The target is a type II toxin-antitoxin system RelE/ParE family toxin: MTYELEFSKNALKKFDKLNPQIAEQFIRKLEAILENPKIPKNKLSGSIDLYKIKLRSAGYRLVYKVKDDVVVVLVLDVDRRDSIYKSL

The starting nanobody, numbered sequentially rather than by an antibody scheme: EVQVVESGGGLVQPGGSLRLSCAASGFSFDPPGVNIGWYRQAPGNQHERVAIINFFGITHYPDSVKGRFTISRDNAKNTGYLQMNSLKSEDTAVYYCAARQIVDGSPTYWGQGTQVTVSS

Predicted starting complex, target first:
Amino acid sequence: MTYELEFSKNALKKFDKLNPQIAEQFIRKLEAILENPKIPKNKLSGSIDLYKIKLRSAGYRLVYKVKDDVVVVLVLDVDRRDSIYKSL
Amino acid sequence: EVQVVESGGGLVQPGGSLRLSCAASGFSFDPPGVNIGWYRQAPGNQHERVAIINFFGITHYPDSVKGRFTISRDNAKNTGYLQMNSLKSEDTAVYYCAARQIVDGSPTYWGQGTQVTVSS
């Protein structure tokens, strides 16, 4: 069953500001997971239903929630991981 | 006054084609973006989703219609489409359009349905 894709208001705002090449990479990865979005190796530690997609070369990460009851993948956040690593 | 209206249903012979339309009024497909789905229900069956197109333009179809049905949309006209080719008797159903804006918490707008009958 293919899940529908939705965004929180905050995540949509951040996604709309992404560089088009970065946005296209996330779109491709999101498309690939919509048929089976619960990928164990991408599950966020300590969560029931949160998962991540990383763009390793670009240093970006996207967090989504799988809502099985309504068959929705809800994007909660998109950020550049380098902001955390710059402070280290 | 937000509504979605299907049209284009009817009676067709096996092997024929129909094009369904899904016209929205009272809201815009873009912005913020819209996911559009086509569903069908035959008597005694559960709803079956036969096509979806997300706001990026990515489509999905179940094996029962893959290669025969094509979903599309025209954002300028606030209209979605379902092109149905090589129709079979098992495609006989009421077809429903569903439209939902992509922001979490948005309602799904359903049409009243349009009958498609494929009769040999």

All complexes here are computed models, so every binding outcome is a prediction rather than a measurement.

Trial 1 makes F55->W in the binder's CDR2 and D104->E in CDR3. F55 rests on target F7. D104 pairs backbones with target F7, touches L74 and salt-bridges K67, but sits near the like-charged E6. The pair scores above the start and becomes the incumbent. W55 reaches target L5, F7 and I27, while E104 keeps the backbone bond and L74 but loses both charge interactions. Broader hydrophobic burial or reduced repulsion could explain the gain.

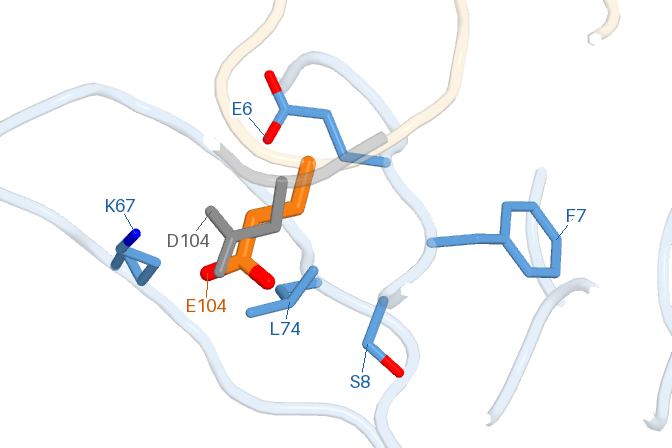
D104->E beside target E6, F7, K67 and L74, with the old side chain gray, the new one orange and target residues blue. Dashes in these pictures mark polar contacts in a single prediction; the text follows the consensus of the predictions, so the two can differ.

Trial 2 stays in CDR2 with W55->F, F56->Y and T59->A. W55 covers target L5, F7 and I27, F56 lies against target E24 and I27, and T59 has no lasting contact. The variant scores level with the incumbent, which stays. F55 loses target L5 and Y56 keeps the same partners, so these aromatic exchanges seem tolerated.

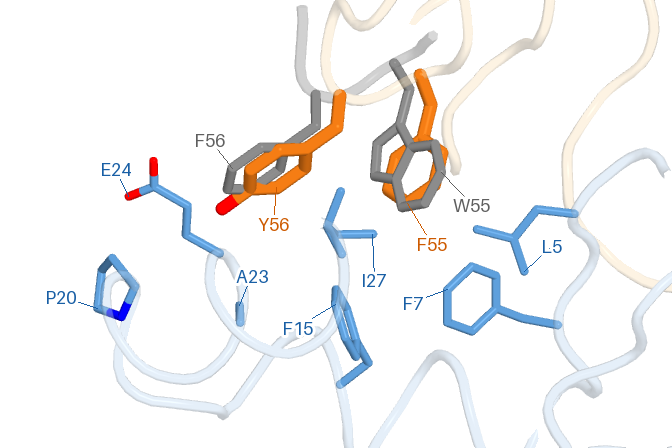
W55->F and F56->Y with target L5, F7, E24 and I27.

Trial 3 combines N54->K and F56->I in CDR2. N54 hydrogen-bonds to target E31, and F56 contacts target E24 and I27. This design is predicted to bind worse. K54 forms a salt bridge with E31, but I56 retains only I27, suggesting that losing the ring costs more than the charge pair returns.

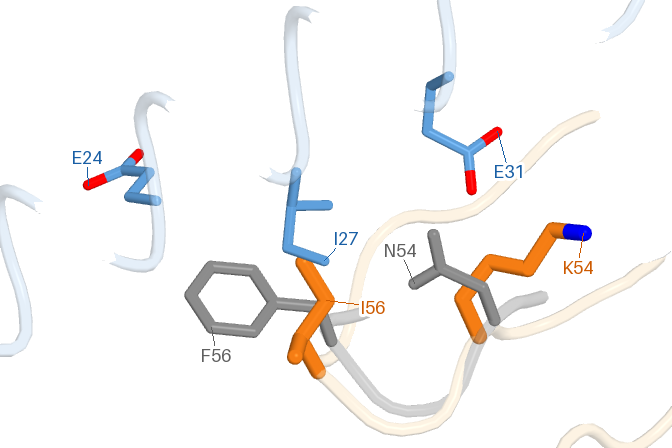
N54->K and F56->I near target E24, I27 and E31.

Trial 4 puts R100->I and I102->P into CDR3. R100 salt-bridges target E6, while I102 touches target F7 and hydrogen-bonds to its backbone. The result scores far below the incumbent, and no reliable complex emerges. Isoleucine cannot pair with an acid and proline has no backbone NH to donate, so either could be responsible.

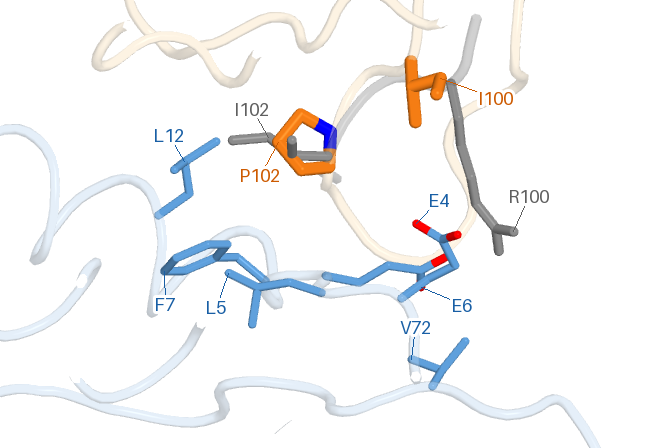
R100->I and I102->P alongside target E6 and F7.

Trial 5 tries V34->I in CDR1 with W55->F. V34 makes no regular contact, whereas W55 meets target L5, F7 and I27. Predicted binding is essentially unchanged, and neither substitution is kept. Neither new residue holds a contact, but binder N35 and F56 pick up target L5 and binder R49 pairs with target E4, which may compensate.

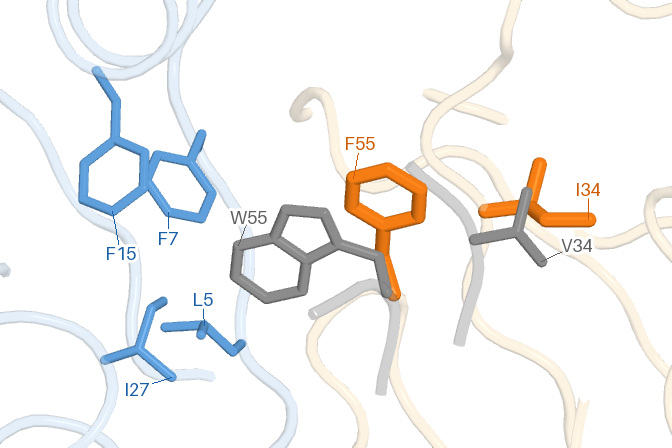
V34->I and W55->F, shown with target L5, F7, F15 and I27.

Trial 6 changes CDR3 with I102->L, E104->G and G105->L. I102 and E104 bond to the backbone of target F7, E104 also touches target L74, and the G105 backbone bonds to target E6. The variant is predicted to bind much worse and cannot be placed with confidence. Moving the glycine may disturb the loop shape that pairs with the target strand.

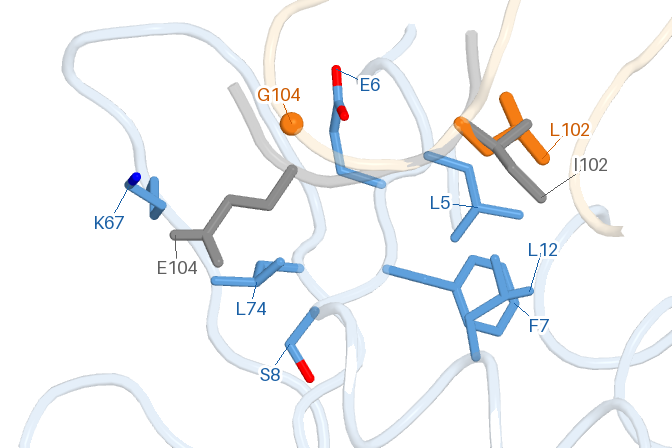
I102->L and E104->G next to target E6, F7 and L74.

Trial 7 pairs F56->Y with I102->T. F56 sits on target E24 and I27, and I102 on target F7. It scores about the same, leaving the incumbent in place. The binder shifts, bringing Y56 to target F15, while T102 keeps the backbone bond and adds target L12. A smaller beta-branched residue appears acceptable at 102.

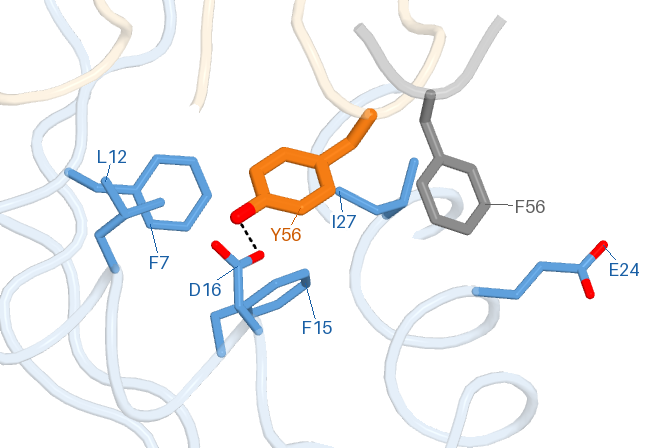
F56->Y among target F15, E24 and I27.

Trial 8 makes W55->F and E104->I. W55 lies across target L5, F7 and I27, and E104 engages target L74 and the F7 backbone. The design scores far below the incumbent, with no dependable binding geometry. Since W55->F is tolerated in trials 2 and 5, suspicion falls on E104->I.

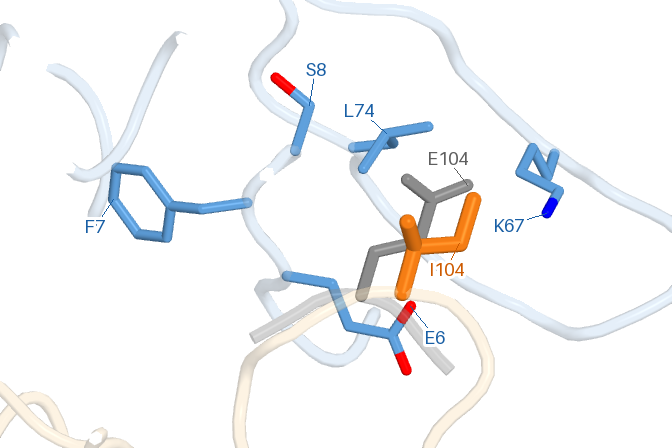
E104->I with target E6, F7, K67 and L74.

Trial 9 brings N54->K together with I102->V. N54 has its hydrogen bond to target E31, and I102 contacts target F7. This variant is predicted to bind better, and both substitutions carry forward. K54 lies against E31 and salt-bridges it, while V102 keeps F7 and adds target L12. Charge pairing and a better-fitting small side chain are both plausible causes. The contrast with trial 3 also points to F56->I as the liability there.

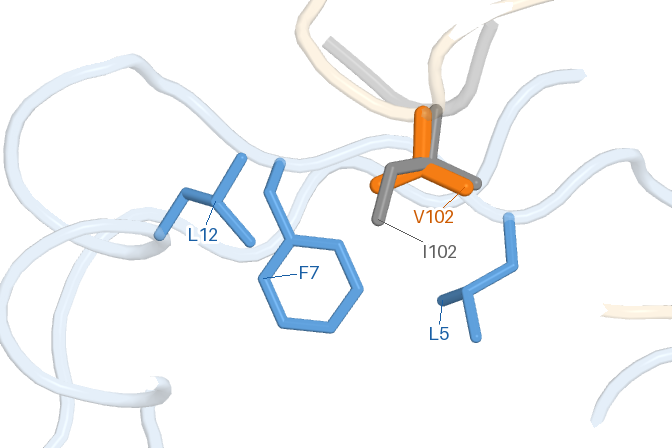
I102->V beside target L5, F7 and L12.

Trial 10 spans the three CDRs with P32->A, K54->R and E104->G. P32 grazes target L12, K54 pairs with target E31, and E104 contacts target E6, F7 and L74. Predicted binding is far worse, and the complex is too uncertain to read. E104->G is shared with trial 6, hinting that glycine leaves this segment too flexible, though it is never tested alone.

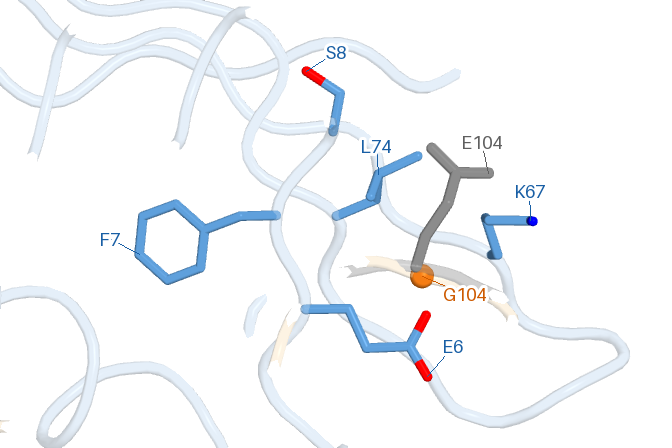
E104->G near target E6, F7, K67 and L74.

Trial 11 introduces R100->N and V103->M in CDR3, where R100 pairs with target E6 and V103 leans on target K9. It scores below the incumbent. M103 adds target L12, but N100 holds no contact, so the missing salt bridge is the likeliest cost.

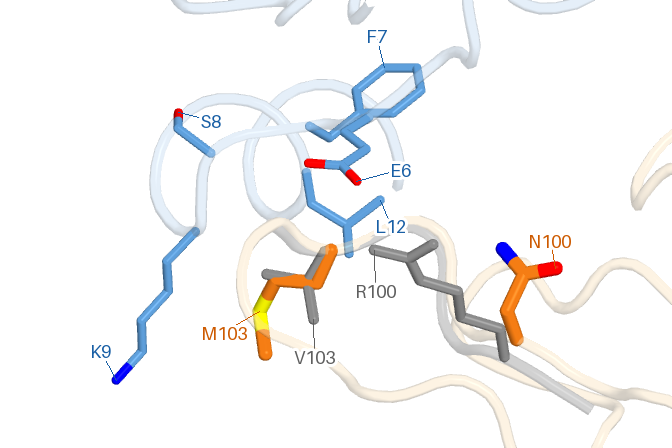
R100->N and V103->M with target E6, K9 and L12.

Trial 12 applies W55->F and E104->I to the current incumbent, in which W55 touches target F7, F15 and I27, and E104 touches target E6, F7 and L74. The pair is predicted to bind far worse. I104 keeps the backbone bond and L74, while binder K54 leaves target E31 for E4. Backbone pairing alone seems insufficient, and isoleucine may be ill-suited to the charged surroundings of target E6 and K67.

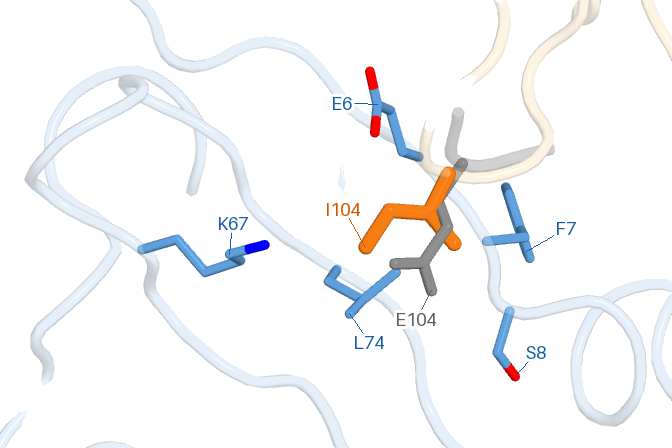
E104->I amid target E6, F7, S8, K67 and L74.

Trial 13 tests G33->Y in CDR1 and V102->K. G33 has no stable contact, and V102 sits against target F7 and L12. The variant scores far below the incumbent. Yet Y33 gains target L12 and D16, and K102 bonds to target E4 and L5 while keeping the F7 backbone bond. These contacts do not readily explain the drop, although lysine does give up valine's hydrophobic packing.

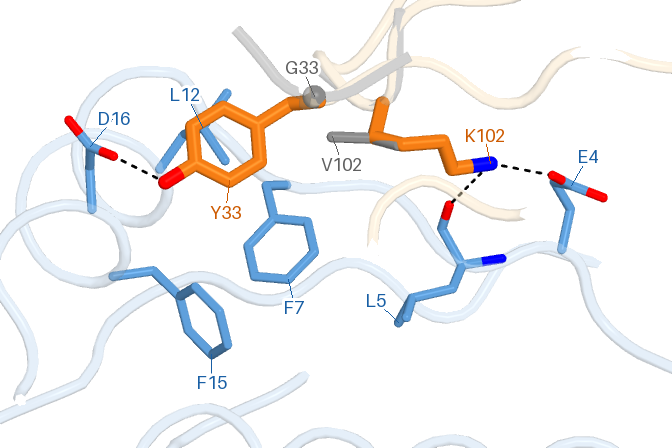
G33->Y and V102->K with target E4, L5, F7, L12 and D16.

Trial 14 makes P31->L in CDR1, plus F56->Y and H60->K in CDR2. P31 has no persistent contact, F56 touches target F15, A23 and I27, and H60 just brushes target E31. The design scores above the incumbent and replaces it. Y56 lies on target L5, I27 and E31 and hydrogen-bonds to E31, which K60 also salt-bridges. L31 makes no steady contact, but binder P32 now rests on target L12 and D16, and binder Q101 on L12. Better polar pairing around E31 is a reasonable explanation, though no single substitution can be credited.

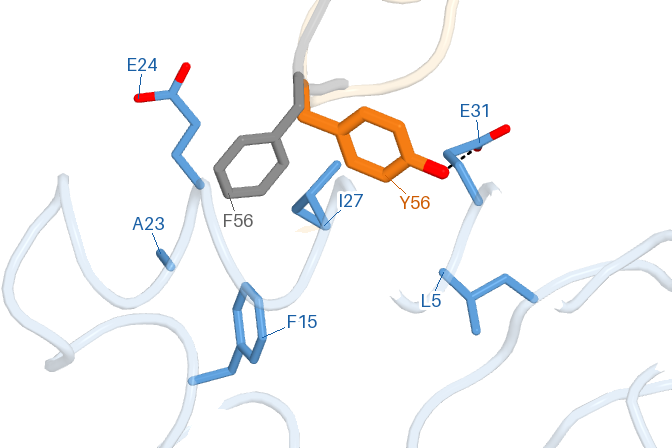
F56->Y alongside target L5, F15, I27 and E31.

Trial 15 tries K60->R and V103->I. K60 pairs with target E31, and V103 contacts target K9 and L12. Predicted binding holds steady, so the incumbent remains. Both new residues keep the same partners, suggesting that charge at 60 and hydrophobicity at 103 matter more than exact shape.

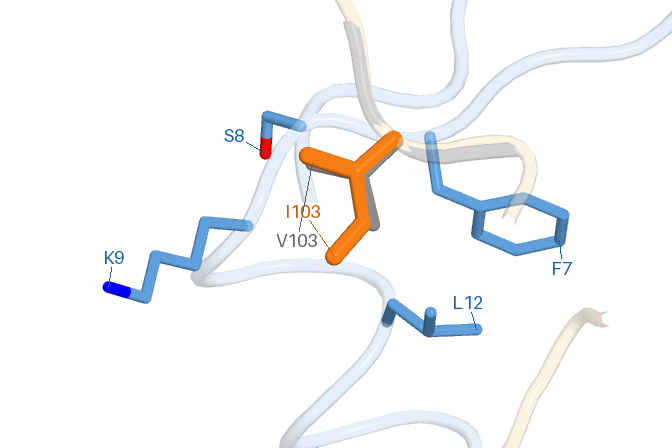
V103->I next to target K9 and L12.

Trial 16 combines G33->A and Y56->R. G33 skims target L12, while Y56 engages target L5, I27 and E31. The variant is predicted to bind worse. R56 touches only I27, forming no salt bridge with E31, and A33 meets L12 as binder P32 and Q101 lose their contacts. Losing the ring or crowding CDR1 could each account for this.

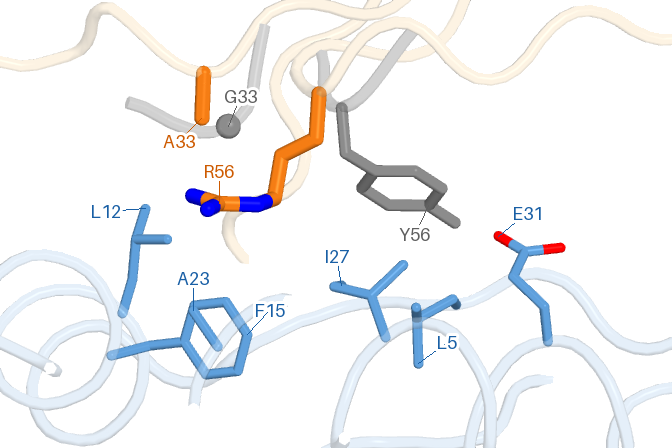
G33->A and Y56->R with target L5, L12, I27 and E31.

Trial 17 makes G33->V and, in CDR3, Q101->F. Q101 rests on target L12, which G33 only just reaches. The result scores below the incumbent. V33 makes only glancing contact, F101 has no steady partner, and binder P32 comes off target L12 and D16. The added bulk may keep these loops from settling against the helix.

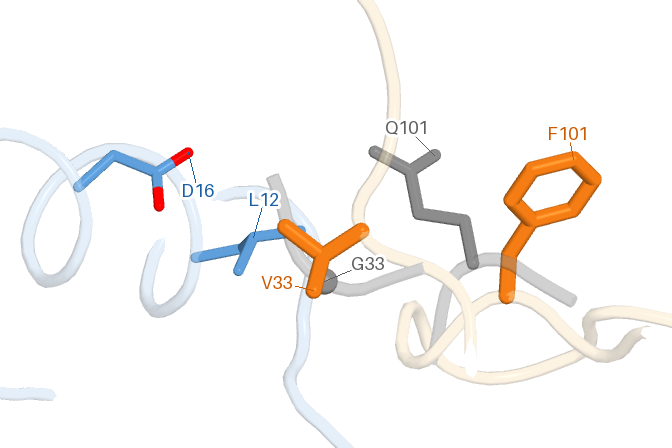
G33->V and Q101->F near target L12 and D16.

Trial 18 pairs Y56->A with Q101->L. Y56 contacts target L5, I27 and E31, and Q101 contacts target L12. This design is predicted to bind much worse. A56 keeps only I27, L101 loses L12, and the salt bridge from binder R49 to target E4 disappears. Removing the ring probably matters, as in trials 3 and 16, but Q101->L may contribute.

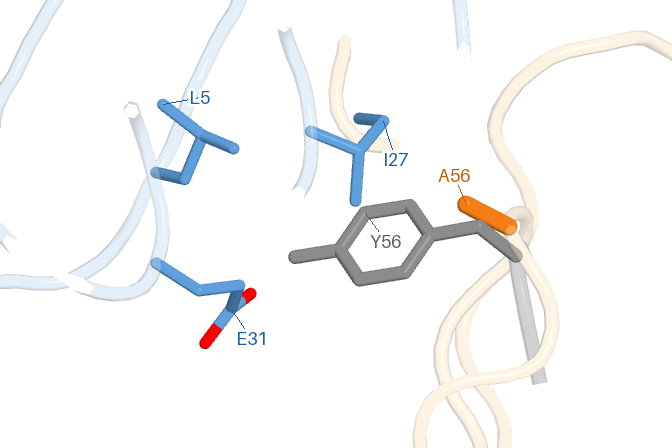
Y56->A beside target L5, I27 and E31.

Trial 19 introduces S28->T in CDR1 with V103->I. S28 has no consistent contact, and V103 touches target K9 and L12. It scores on a par with the incumbent and is not adopted. T28 stays unengaged and I103 keeps both partners, which fits the unchanged result, although binder Q101 loses target L12.

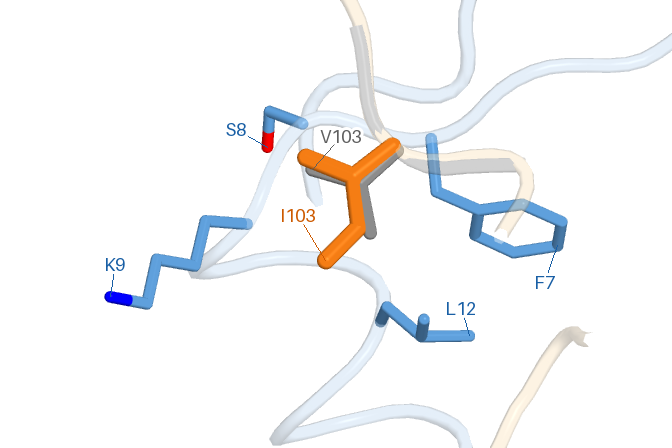
V103->I with target F7, S8, K9 and L12.

The best design overall comes from trial 14 and is predicted to bind far better than the start, with a confidently modelled interface. It carries P31->L, N54->K, F55->W, F56->Y, H60->K, I102->V and D104->E: EVQVVESGGGLVQPGGSLRLSCAASGFSFDLPGVNIGWYRQAPGNQHERVAIIKWYGITKYPDSVKGRFTISRDNAKNTGYLQMNSLKSEDTAVYYCAARQVVEGSPTYWGQGTQVTVSS

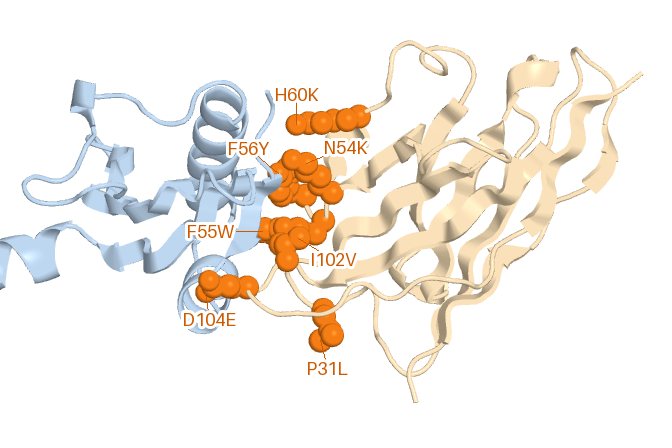
The whole final complex, with the target pale blue, the binder pale orange and side chains that differ from the start as orange spheres.

Against this target, the predictions favor a CDR3 that pairs with the backbone of target F7 through binder positions 102 and 104. That goes with a compact beta-branched residue such as valine at 102, and glutamate at 104 beside target K67 and L74. They also favor arginine at 100 for target E6, and valine or isoleucine at 103 for target K9 and L12.

In CDR2, they favor aromatics at 55 and 56 over target L5, F7, F15 and I27, with positive residues at 54 and 60 around target E31. Binder P32 and Q101 add contact with target L12, and framework R49 pairs with target E4.

Lower-scoring designs carry a nonaromatic residue at 56, a neutral one at 100, proline or lysine at 102, glycine or isoleucine at 104, a large hydrophobic residue at 101, or anything bigger than glycine at 33. These are the choices to avoid, bearing in mind that each is tested only alongside other substitutions.